# Side-chain replacements in a minibinder against a bacterial nuclease

The target is a bacterial nuclease.

Target sequence: MITCTVTRVVDGDTLHVDIAGADETVRLIGVDTPETRHPLRGIEPFGREAEKYTRSQLEGRHVLLETDVQNRDEYSRLLCYVWLEDPIKINDASIRAKMFNARLLLDGYAQLLTVPPNVKYVDYFRKYQAEARENERGLWGLGPAAAVHVIACHRDGSLDNRNWP

Starting binder sequence: MSAAQIAFIIRILEKIQRSMEKLMQEISYVDGGGNRRESDELWRQLRFLYREYNDLLKWLVKNA

Computed backbone of the complex, before any changes:
């Protein structure tokens, strides 16, 4: 694994790092954050929320980078799994607790997007996305039922509910 | 489900579909060369994509 410092977060799945004085652009393996400009619900919960979350967790932080079979994409971005700390032993518990790619899926900030040949953790990631969907987290809670919950929570329901027709 | 959420899911389905198409072309090329081990690995990767596509499509149909 490669030790680095996260210098800037570009969006939910793309960041800049400093590796021993060299600037690199990192693209997170196995995930895609949404690029929605105007969610119909008045909040932009996809791209902006994922970017804000990634920035809050990673910007300025020391992290460990793990590569897979293909190290760079067609734009020369480094393709990585990002570990918040040394997993010591790689298993379900350490991936859930320590791998940022997995955190994005578990919390519903990203959709699973597998791009061959980088499939090392695909079975874990598929499970984590299923969990996020079943628990209606983030992206998976924005359907019609989630829209009703968002309206009530966003407006402090006591004020918004007082004179509804 | 919102129109924005549907559009995002459809964009992901399109990305997965393009990856599967590219992988199938690679399998066809490798099978012409007779490298069974490489072909088996590419088929394993295609199976991951197929499951990913179907899981997402099934979710979309249930929630759209």
């Amino acid at each position: 694994m490669i030790t680095c410092t996260v210098t800037r977060v570009v969006d939910g799945d793309t960041l800049h790092v400093d590796i021993a004085g060299a600037d690199e652009t990192v693209r997170l393996i196995g995930v895609d954050t949404p690029e929605t400009r105007h969610p119909l619900r008045g909040i932009e919960p996809f791209g902006r929320e994922a970017e804000k979350y990634t920035r809050s967790q990673l910007e300025g932080r020391h992290v460990l980078l793990e590569t897979d079979v293909q190290n760079r994409d067609e734009y020369s971005r480094l393709l990585c799994y990002v570990w918040l700390e040394d997993p010591i032993k790689i298993n379900d518990a350490s991936i859930r607790a320590k791998m940022f790619n997995a955190r994005l899926l578990l919390d519903g900030y990203a959709q699973l997007l597998t791009v061959p040949p980088n499939v090392k953790y695909v079975d874990y990631f598929r499970k984590y996305q299923a969990e996020a969907r079943e628990n209606e987290r983030g992206l998976w809670g924005l359907g019609p039922a989630a829209a009703v919950h968002v309206i009530a929570c966003h407006r402090d329901g006591s004020l918004d509910n007082r004179n509804w027709p | 489900m919102s129109a924005a959420q549907i559009a995002f899911i459809i964009r992901i389905l399109e990305k997965i579909q393009r990856s599967m198409e590219k992988l199938m072309q690679e399998i066809s090329y490798v099978d012409g060369g007779g490298n069974r081990r490489e072909s088996d690995e590419l088929w394993r990767q295609l199976r991951f994509l197929y499951r990913e596509y179907n899981d997402l499509l099934k979710w979309l149909v249930k929630n759209a």

All structures and binding effects described here are predicted by computation, and none is measured in a laboratory.

Variant 1. The F8Y variant is likely to bind the target far more avidly than the starting design. Phe8, in the binder's first helix, rests against the target's Pro34, Gln111 and Leu139. Tyr8 keeps Pro34 and Gln111, gives up Leu139, reaches Glu44 and hydrogen-bonds to the side chain and backbone of Asp32. The added hydroxyl plausibly suits this polar loop, although the hydrogen bonds need not be the cause of the gain. F8Y is carried forward into the template, the best design so far, on which each new variant is built.

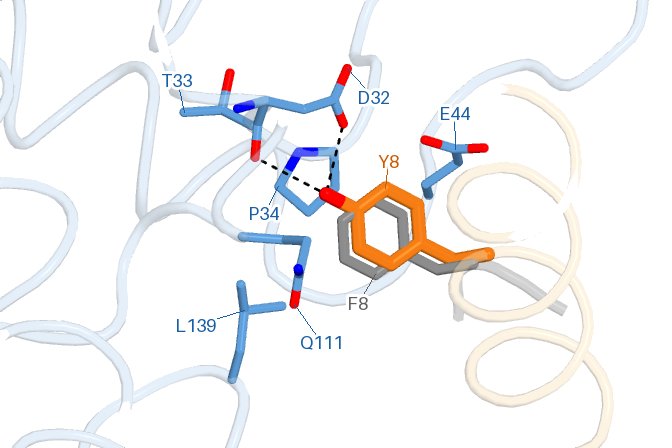
F8Y near the target's Asp32, Pro34, Glu44 and Gln111, with the old side chain gray, the new one orange and target residues blue. Dashes in these pictures mark polar contacts in a single prediction; the text follows the consensus of the predictions, so the two can differ.

Variant 2. Here I9H, I12V and W59Y are examined together. Predicted binding is greatly diminished. In the template, Ile9 grazes the target's Trp140, Ile12 lies against Asp32 and Gln111, and Trp59, in the second helix, meets Arg133 and Trp140. The variant cannot be placed reliably on the target, so its contacts are unknown and no single replacement can be blamed.

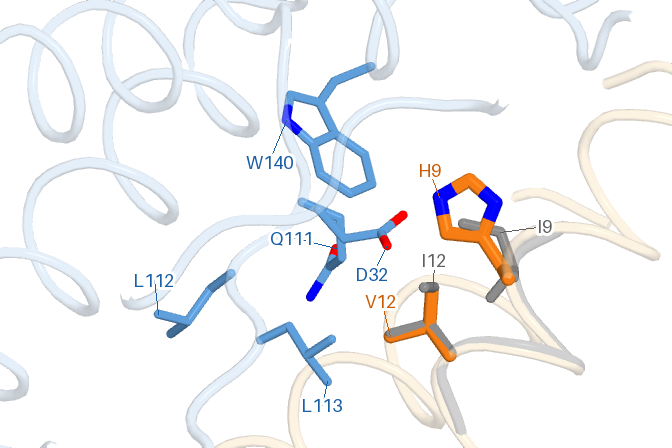
I12V and I9H, laid onto the earlier design's pose, near the target's Asp32, Gln111 and Trp140.

Variant 3. The L49F variant is predicted to be a much worse binder than the template. Leu49, in the second helix, sits against Thr114 and Pro116 of a target loop. With phenylalanine, no dependable binding arrangement emerges. Both side chains are nonpolar, which suggests that the larger, rigid ring is the wrong shape for this spot.

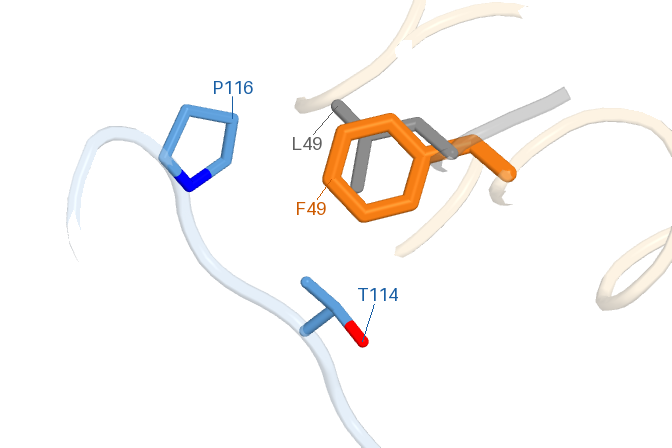
L49F beside the target's Thr114 and Pro116.

Variant 4. Where Q5F, I9A and R51W are made, predicted affinity is preserved. Like Gln5, Phe5 touches the target's Pro45, but it exchanges Leu142 for Leu139 and Trp140. Ala9 loses a marginal contact with Trp140. Trp51 stays against the target's Arg126 but lacks Arg51's salt bridge to Asp123, and the binder's Asp55 switches its salt bridge from Arg126 to Arg133. Gains and losses may cancel, and the template is unchanged.

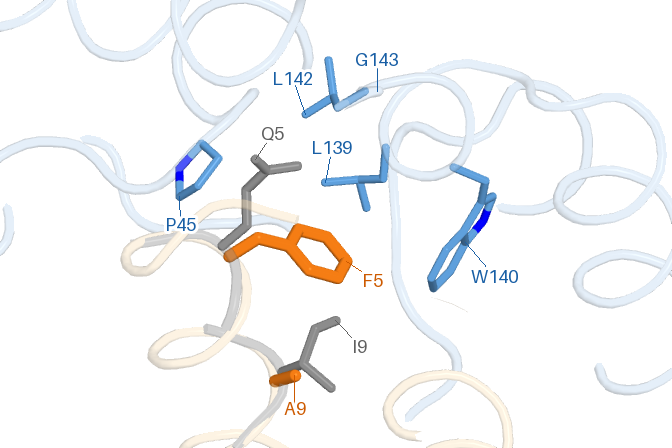
Q5F and I9A near the target's Pro45, Leu139, Trp140 and Leu142.

Variant 5. The computed effect of A4S, K15S and R51K on binding, judged against the template, is a large reduction. Ser4 keeps Ala4's contact with the target's Pro45. Ser15 loses Lys15's salt bridge to Asp32 and only brushes Leu113, while Lys51 stays against Arg126 without bridging to Asp123. The binder's Phe48 also leaves the target's Val119. Removing a positive charge beside Asp32 is a plausible cause, but it is not tested alone.

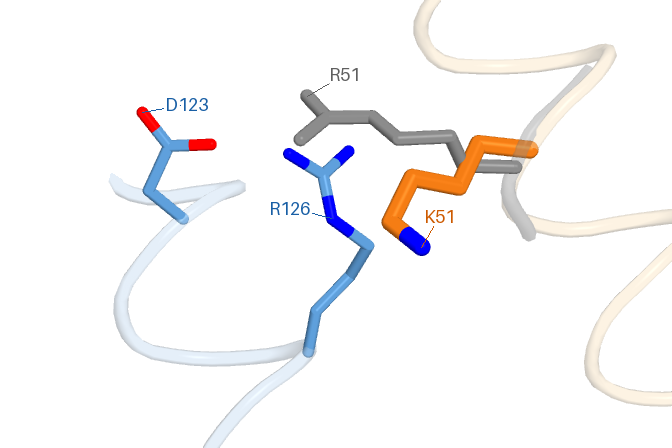
R51K near the target's Asp123 and Arg126.

Variant 6. With I12V in place, the binder is predicted to match the template, which is retained. The shorter side chain keeps the target's Gln111 and loses Asp32. Elsewhere, the binder's Phe48 trades Val119 for Thr114 and Arg126, Tyr8 leaves Gln111, and Arg51 loses its bridge to Asp123. Because valine is tolerated alone, the loss in variant 2 probably involves I9H, W59Y or the combination.

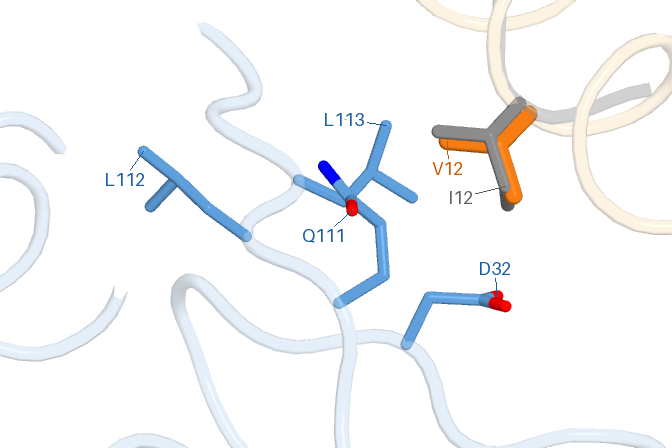
I12V near the target's Asp32, Gln111 and Leu113.

Variant 7. The variant combining A4S, R11G and D55E is likely to bind far less avidly than the template. Arg11, in the first helix, forms salt bridges with the target's Asp32 and Glu44, whereas Gly11 has no lasting contact. Glu55 only skims Arg126 and Arg133, losing Asp55's bridge to Arg126, and Ser4 has little hold on Pro45. The Phe48 contact with Val119 and the Arg51 bridge to Asp123 also go. Lost charge pairing and glycine's tendency to loosen helices could both contribute.

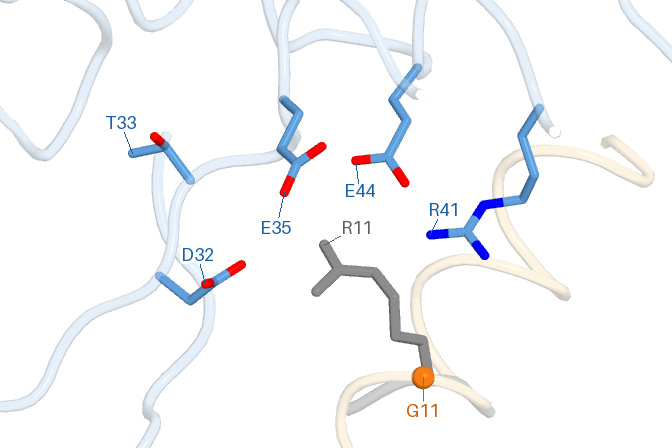
R11G near the target's Asp32, Glu35, Arg41 and Glu44.

Variant 8. Here E52K is examined. Modelled binding is sharply diminished. Glu52, in the second helix, lies along the target's Leu112, Leu113 and Thr114, hydrogen-bonding to the backbone of the latter two and to the Thr114 side chain. The lysine variant has no trustworthy placement. A carboxylate can accept hydrogen bonds from backbone amides and a threonine hydroxyl, while a charged lysine cannot, which probably explains the loss.

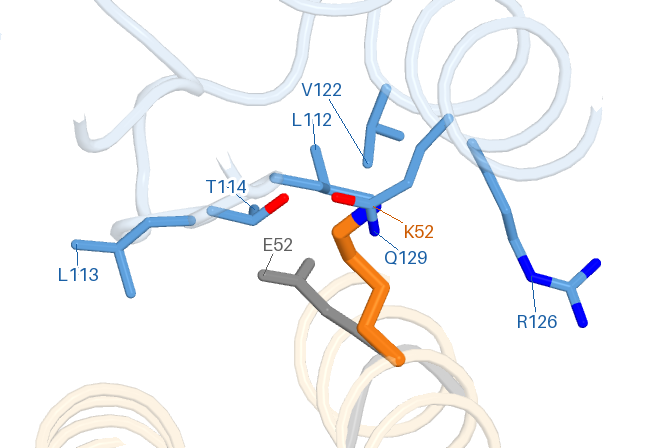
E52K, laid onto the earlier design's pose, near the target's Leu112, Leu113 and Thr114.

Variant 9. The L49Q variant is predicted to be a worse binder than the template. Gln49 keeps leucine's contacts with the target's Thr114 and Pro116 and adds a hydrogen bond to the Thr114 backbone. However, the binder's Glu52 loses its own bond to that backbone, Phe48 leaves Val119, and Arg51 parts from Asp123. The new bond thus appears to come at the expense of an existing one. Together with L49F, this suggests a preference for a medium-sized nonpolar side chain.

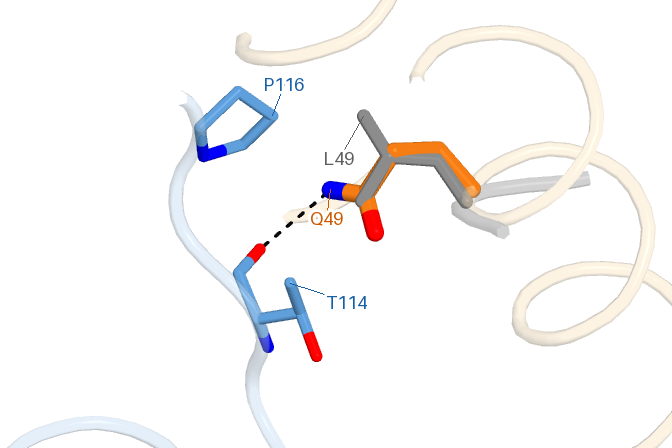
L49Q beside the target's Thr114 and Pro116.

Variant 10. Where L23F, E41D and R51T are made, predicted affinity falls steeply. Phe23 touches the target's Pro116, as Leu23 does. Asp41 loses Glu41's faint contact with Val119, and Thr51 scarcely reaches Arg126 and makes no bridge to Asp123. The binder's Ser19 gains a hydrogen bond to the Thr114 backbone, but Phe48 leaves Val119 and Val122, and Leu49 leaves Pro116. This loss of nonpolar contact may account for the result, though it cannot be traced to one replacement.

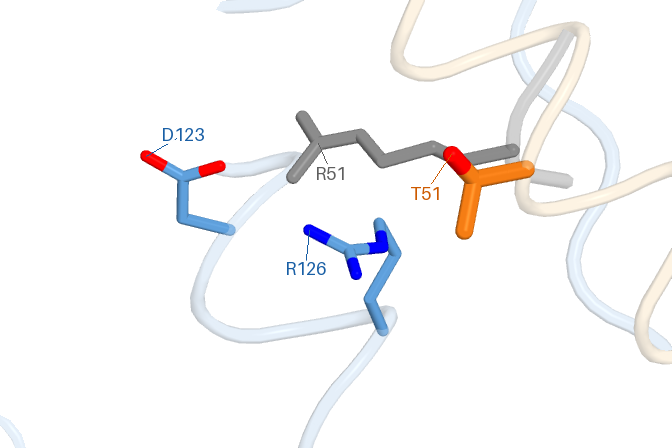
R51T near the target's Asp123 and Arg126.

Variant 11. The computed effect of R11W on binding, judged against the template, is a reduction. Trp11 lies against the target's Arg41, removing a close approach of like charges but also Arg11's salt bridges to Asp32 and Glu44. The binder's Lys15 loses its bridge to Asp32 too, while Gln45 gains contact with Pro117. As variant 7 also suggests, pairing with these acidic residues seems to be worth more than relief from the nearby positive charge.

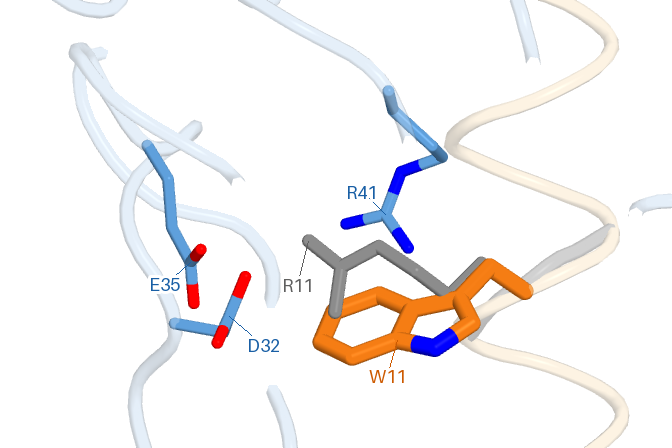
R11W, with the old binder laid onto the new pose, near the target's Asp32, Glu35 and Arg41.

Variant 12. With Q5N, S19L and E52A in place, the binder is predicted to underperform the template by a wide margin. Its position on the target is too uncertain to assign contacts. In the template, Gln5 meets the target's Pro45 and Leu142, and Ser19 lightly touches Thr114 and Pro116. Alanine cannot make Glu52's side-chain hydrogen bonds, so E52A is the leading suspect, although it is not isolated.

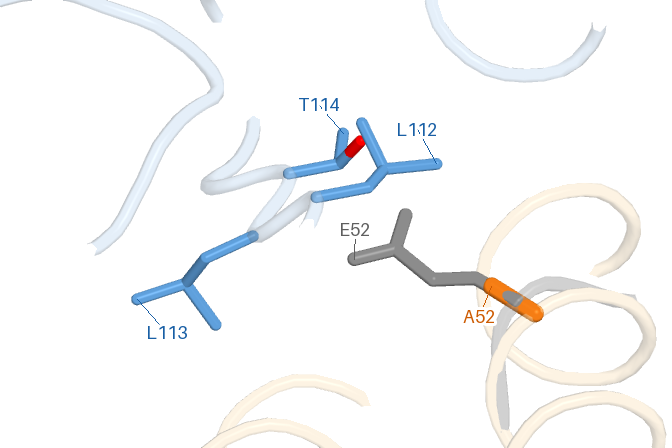
E52A, laid onto the earlier design's pose, near the target's Leu112, Leu113 and Thr114.

Variant 13. The E52H variant is likely to bind far less avidly than the template. As with lysine, the modelling settles on no reliable complex. Histidine can form hydrogen bonds, but its ring has neither the charge nor the paired oxygens of glutamate. Polarity alone appears insufficient to engage the target's Leu113 and Thr114.

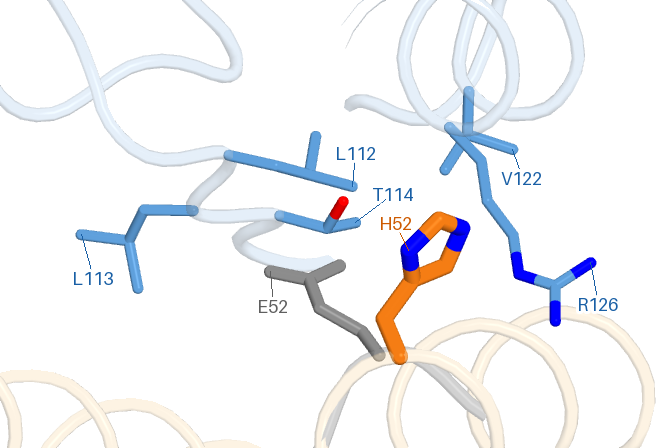
E52H, laid onto the earlier design's pose, near the target's Leu113, Thr114 and Arg126.

Variant 14. Here R51D is examined. Predicted binding is essentially unaffected, and the template stays. Arg51 forms a salt bridge with the target's Asp123 but sits close to the like-charged Arg126. Asp51 gives up the first interaction and turns the second into a salt bridge. With opposite target charges side by side, either sign apparently finds a partner. Losing the Asp123 bridge is therefore unlikely to explain the earlier declines by itself.

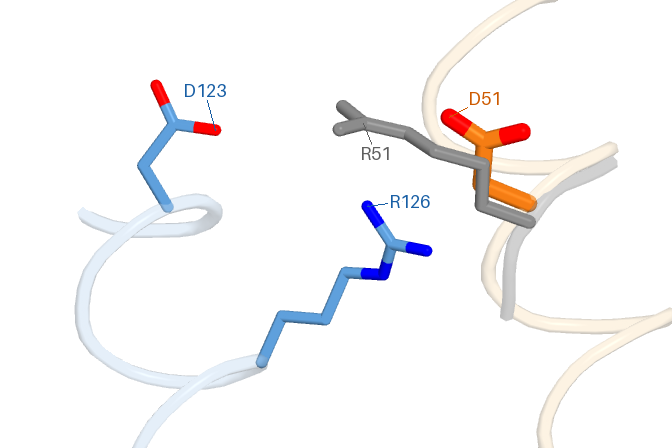
R51D near the target's Asp123 and Arg126.

Variant 15. The variant carrying I12L, E52L and D55S is predicted to be a much worse binder than the template. No credible placement is found. The replacements alter the side chain lying against the target's Asp32 and Gln111, remove the carboxylate bonded to Leu113 and Thr114, and remove the charge paired with Arg126. Their effects cannot be separated, but the result agrees with every other replacement of Glu52.

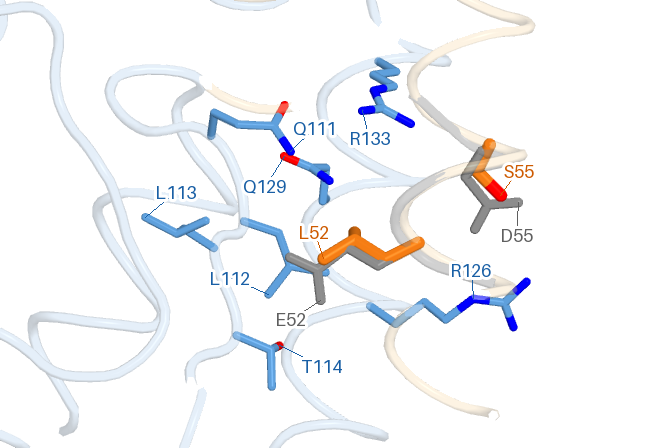
E52L and D55S, laid onto the earlier design's pose, near the target's Leu113, Thr114, Arg126 and Arg133.

Variant 16. Where Y8L is made, predicted affinity is preserved. Leu8 keeps the target's Pro34 and Glu44 but loses Gln111 and the hydrogen bonds to Asp32. The binder's Arg11 gains a salt bridge with Glu35 and Gln45 reaches Pro117, while Gln5 leaves Pro45 and Leu56 leaves Gln111. The tyrosine hydroxyl thus seems dispensable, perhaps because the added bridge compensates. The contacts do not fully explain why both leucine and tyrosine fare better than phenylalanine. Tyr8 remains in the template.

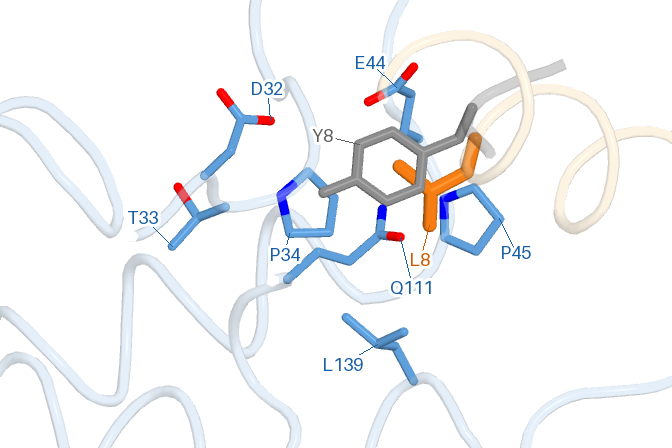
Y8L near the target's Asp32, Pro34, Glu44 and Gln111.

Variant 17. The computed effect of Q5M, F48I and W59Y on binding, judged against the template, is an improvement. Met5 keeps the target's Pro45 and trades Leu142 for Leu139 and Trp140. Ile48 holds Val119 and Val122 but not Asp123, and Tyr59 retains tryptophan's contacts with Arg133 and Trp140. The binder's Tyr8 gains Pro45, Gln45 gains Pro117, Asp55 moves its bridge from Arg126 to Arg133, and Arg51 loses Asp123. A better nonpolar fit is plausible, but no replacement can be credited alone, and Phe5 reaches the same residues in variant 4 without a net gain. All three are carried into the template.

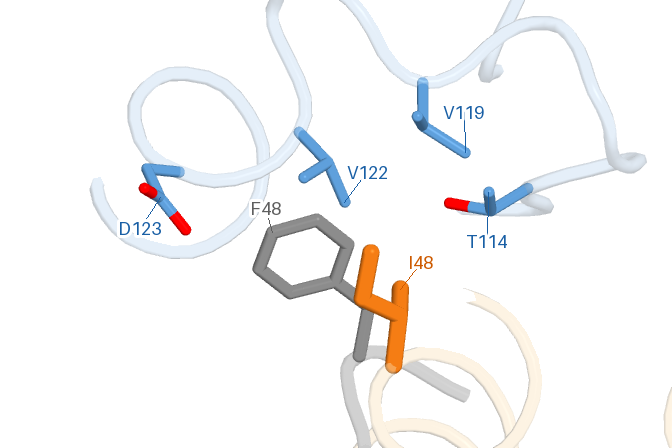
F48I near the target's Thr114, Val119, Val122 and Asp123.

Variant 18. With S19L in place, the binder is predicted to match the new template. Ser19, in the first helix, has no persistent target contact here. Leu19 reaches the target's Val115, while the binder's Ala4 leaves Pro45. The added nonpolar contact brings no evident benefit and is not kept, but tolerance of leucine here further implicates E52A in variant 12.

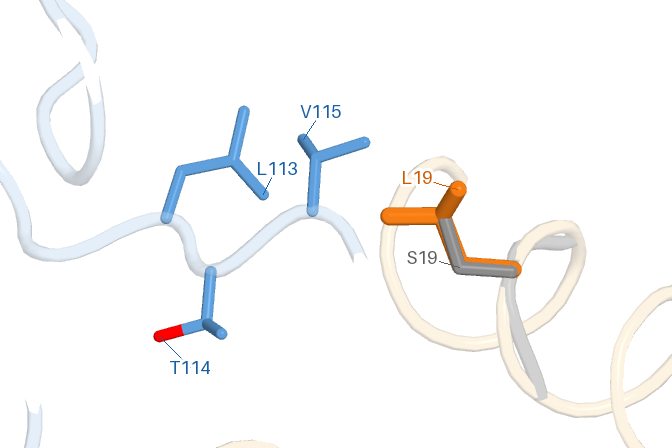
S19L near the target's Leu113, Thr114 and Val115.

Variant 19. The E38R variant is likely to bind about as well as the template. Neither Glu38 nor Arg38, in the second helix, makes lasting contact with the target, which probably explains why the charge reversal matters so little. It is not adopted.

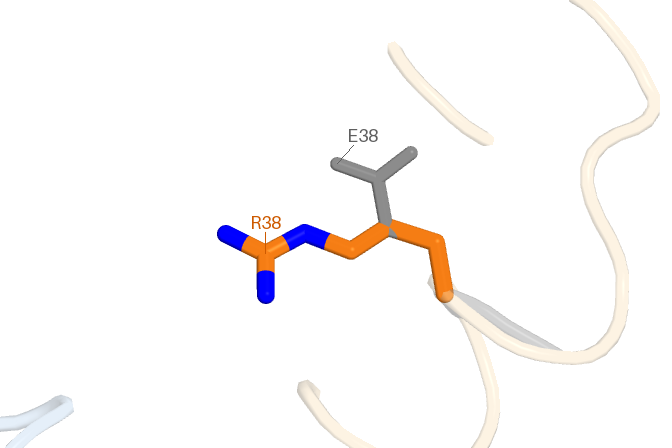
E38R, with no target residue close enough to be drawn.

The best design overall is variant 17, which carries Q5M, F8Y, F48I and W59Y. It is predicted to bind far better than the starting design, and its interface is modelled with confidence.

Final binder sequence: MSAAMIAYIIRILEKIQRSMEKLMQEISYVDGGGNRRESDELWRQLRILYREYNDLLKYLVKNA

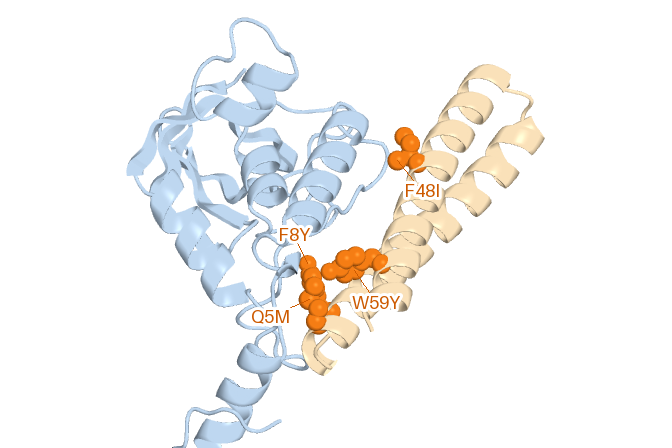
The whole final complex, with the target pale blue, the binder pale orange and the side chains that differ from the start shown as orange spheres.

The predictions favor a binder that engages two loop regions of this target. At the first, binder position 8 does best with tyrosine or leucine against the target's Pro34 and Glu44. Positive side chains at 11 and 15 pair with Asp32, and Arg11 also with Glu44, with firmer evidence for position 11. Position 12 accepts isoleucine or valine against Gln111. At the second region, glutamate at 52 hydrogen-bonds to the target's Thr114, and leucine at 49 covers Thr114 and Pro116.

Around these anchors, the favored combination places Met5 against the target's Pro45, Leu139 and Trp140, Ile48 against Val119 and Val122, and Tyr59 against Arg133 and Trp140. The binder's Asp55 supplies a negative charge for Arg126 or Arg133. Position 51 accepts arginine or aspartate, and positions 19 and 38 tolerate the single replacements tried. The predictions argue against replacing Glu52, putting phenylalanine or glutamine at 49, returning to phenylalanine at 8, or stripping positive charge from the binder face that meets the target's Asp32.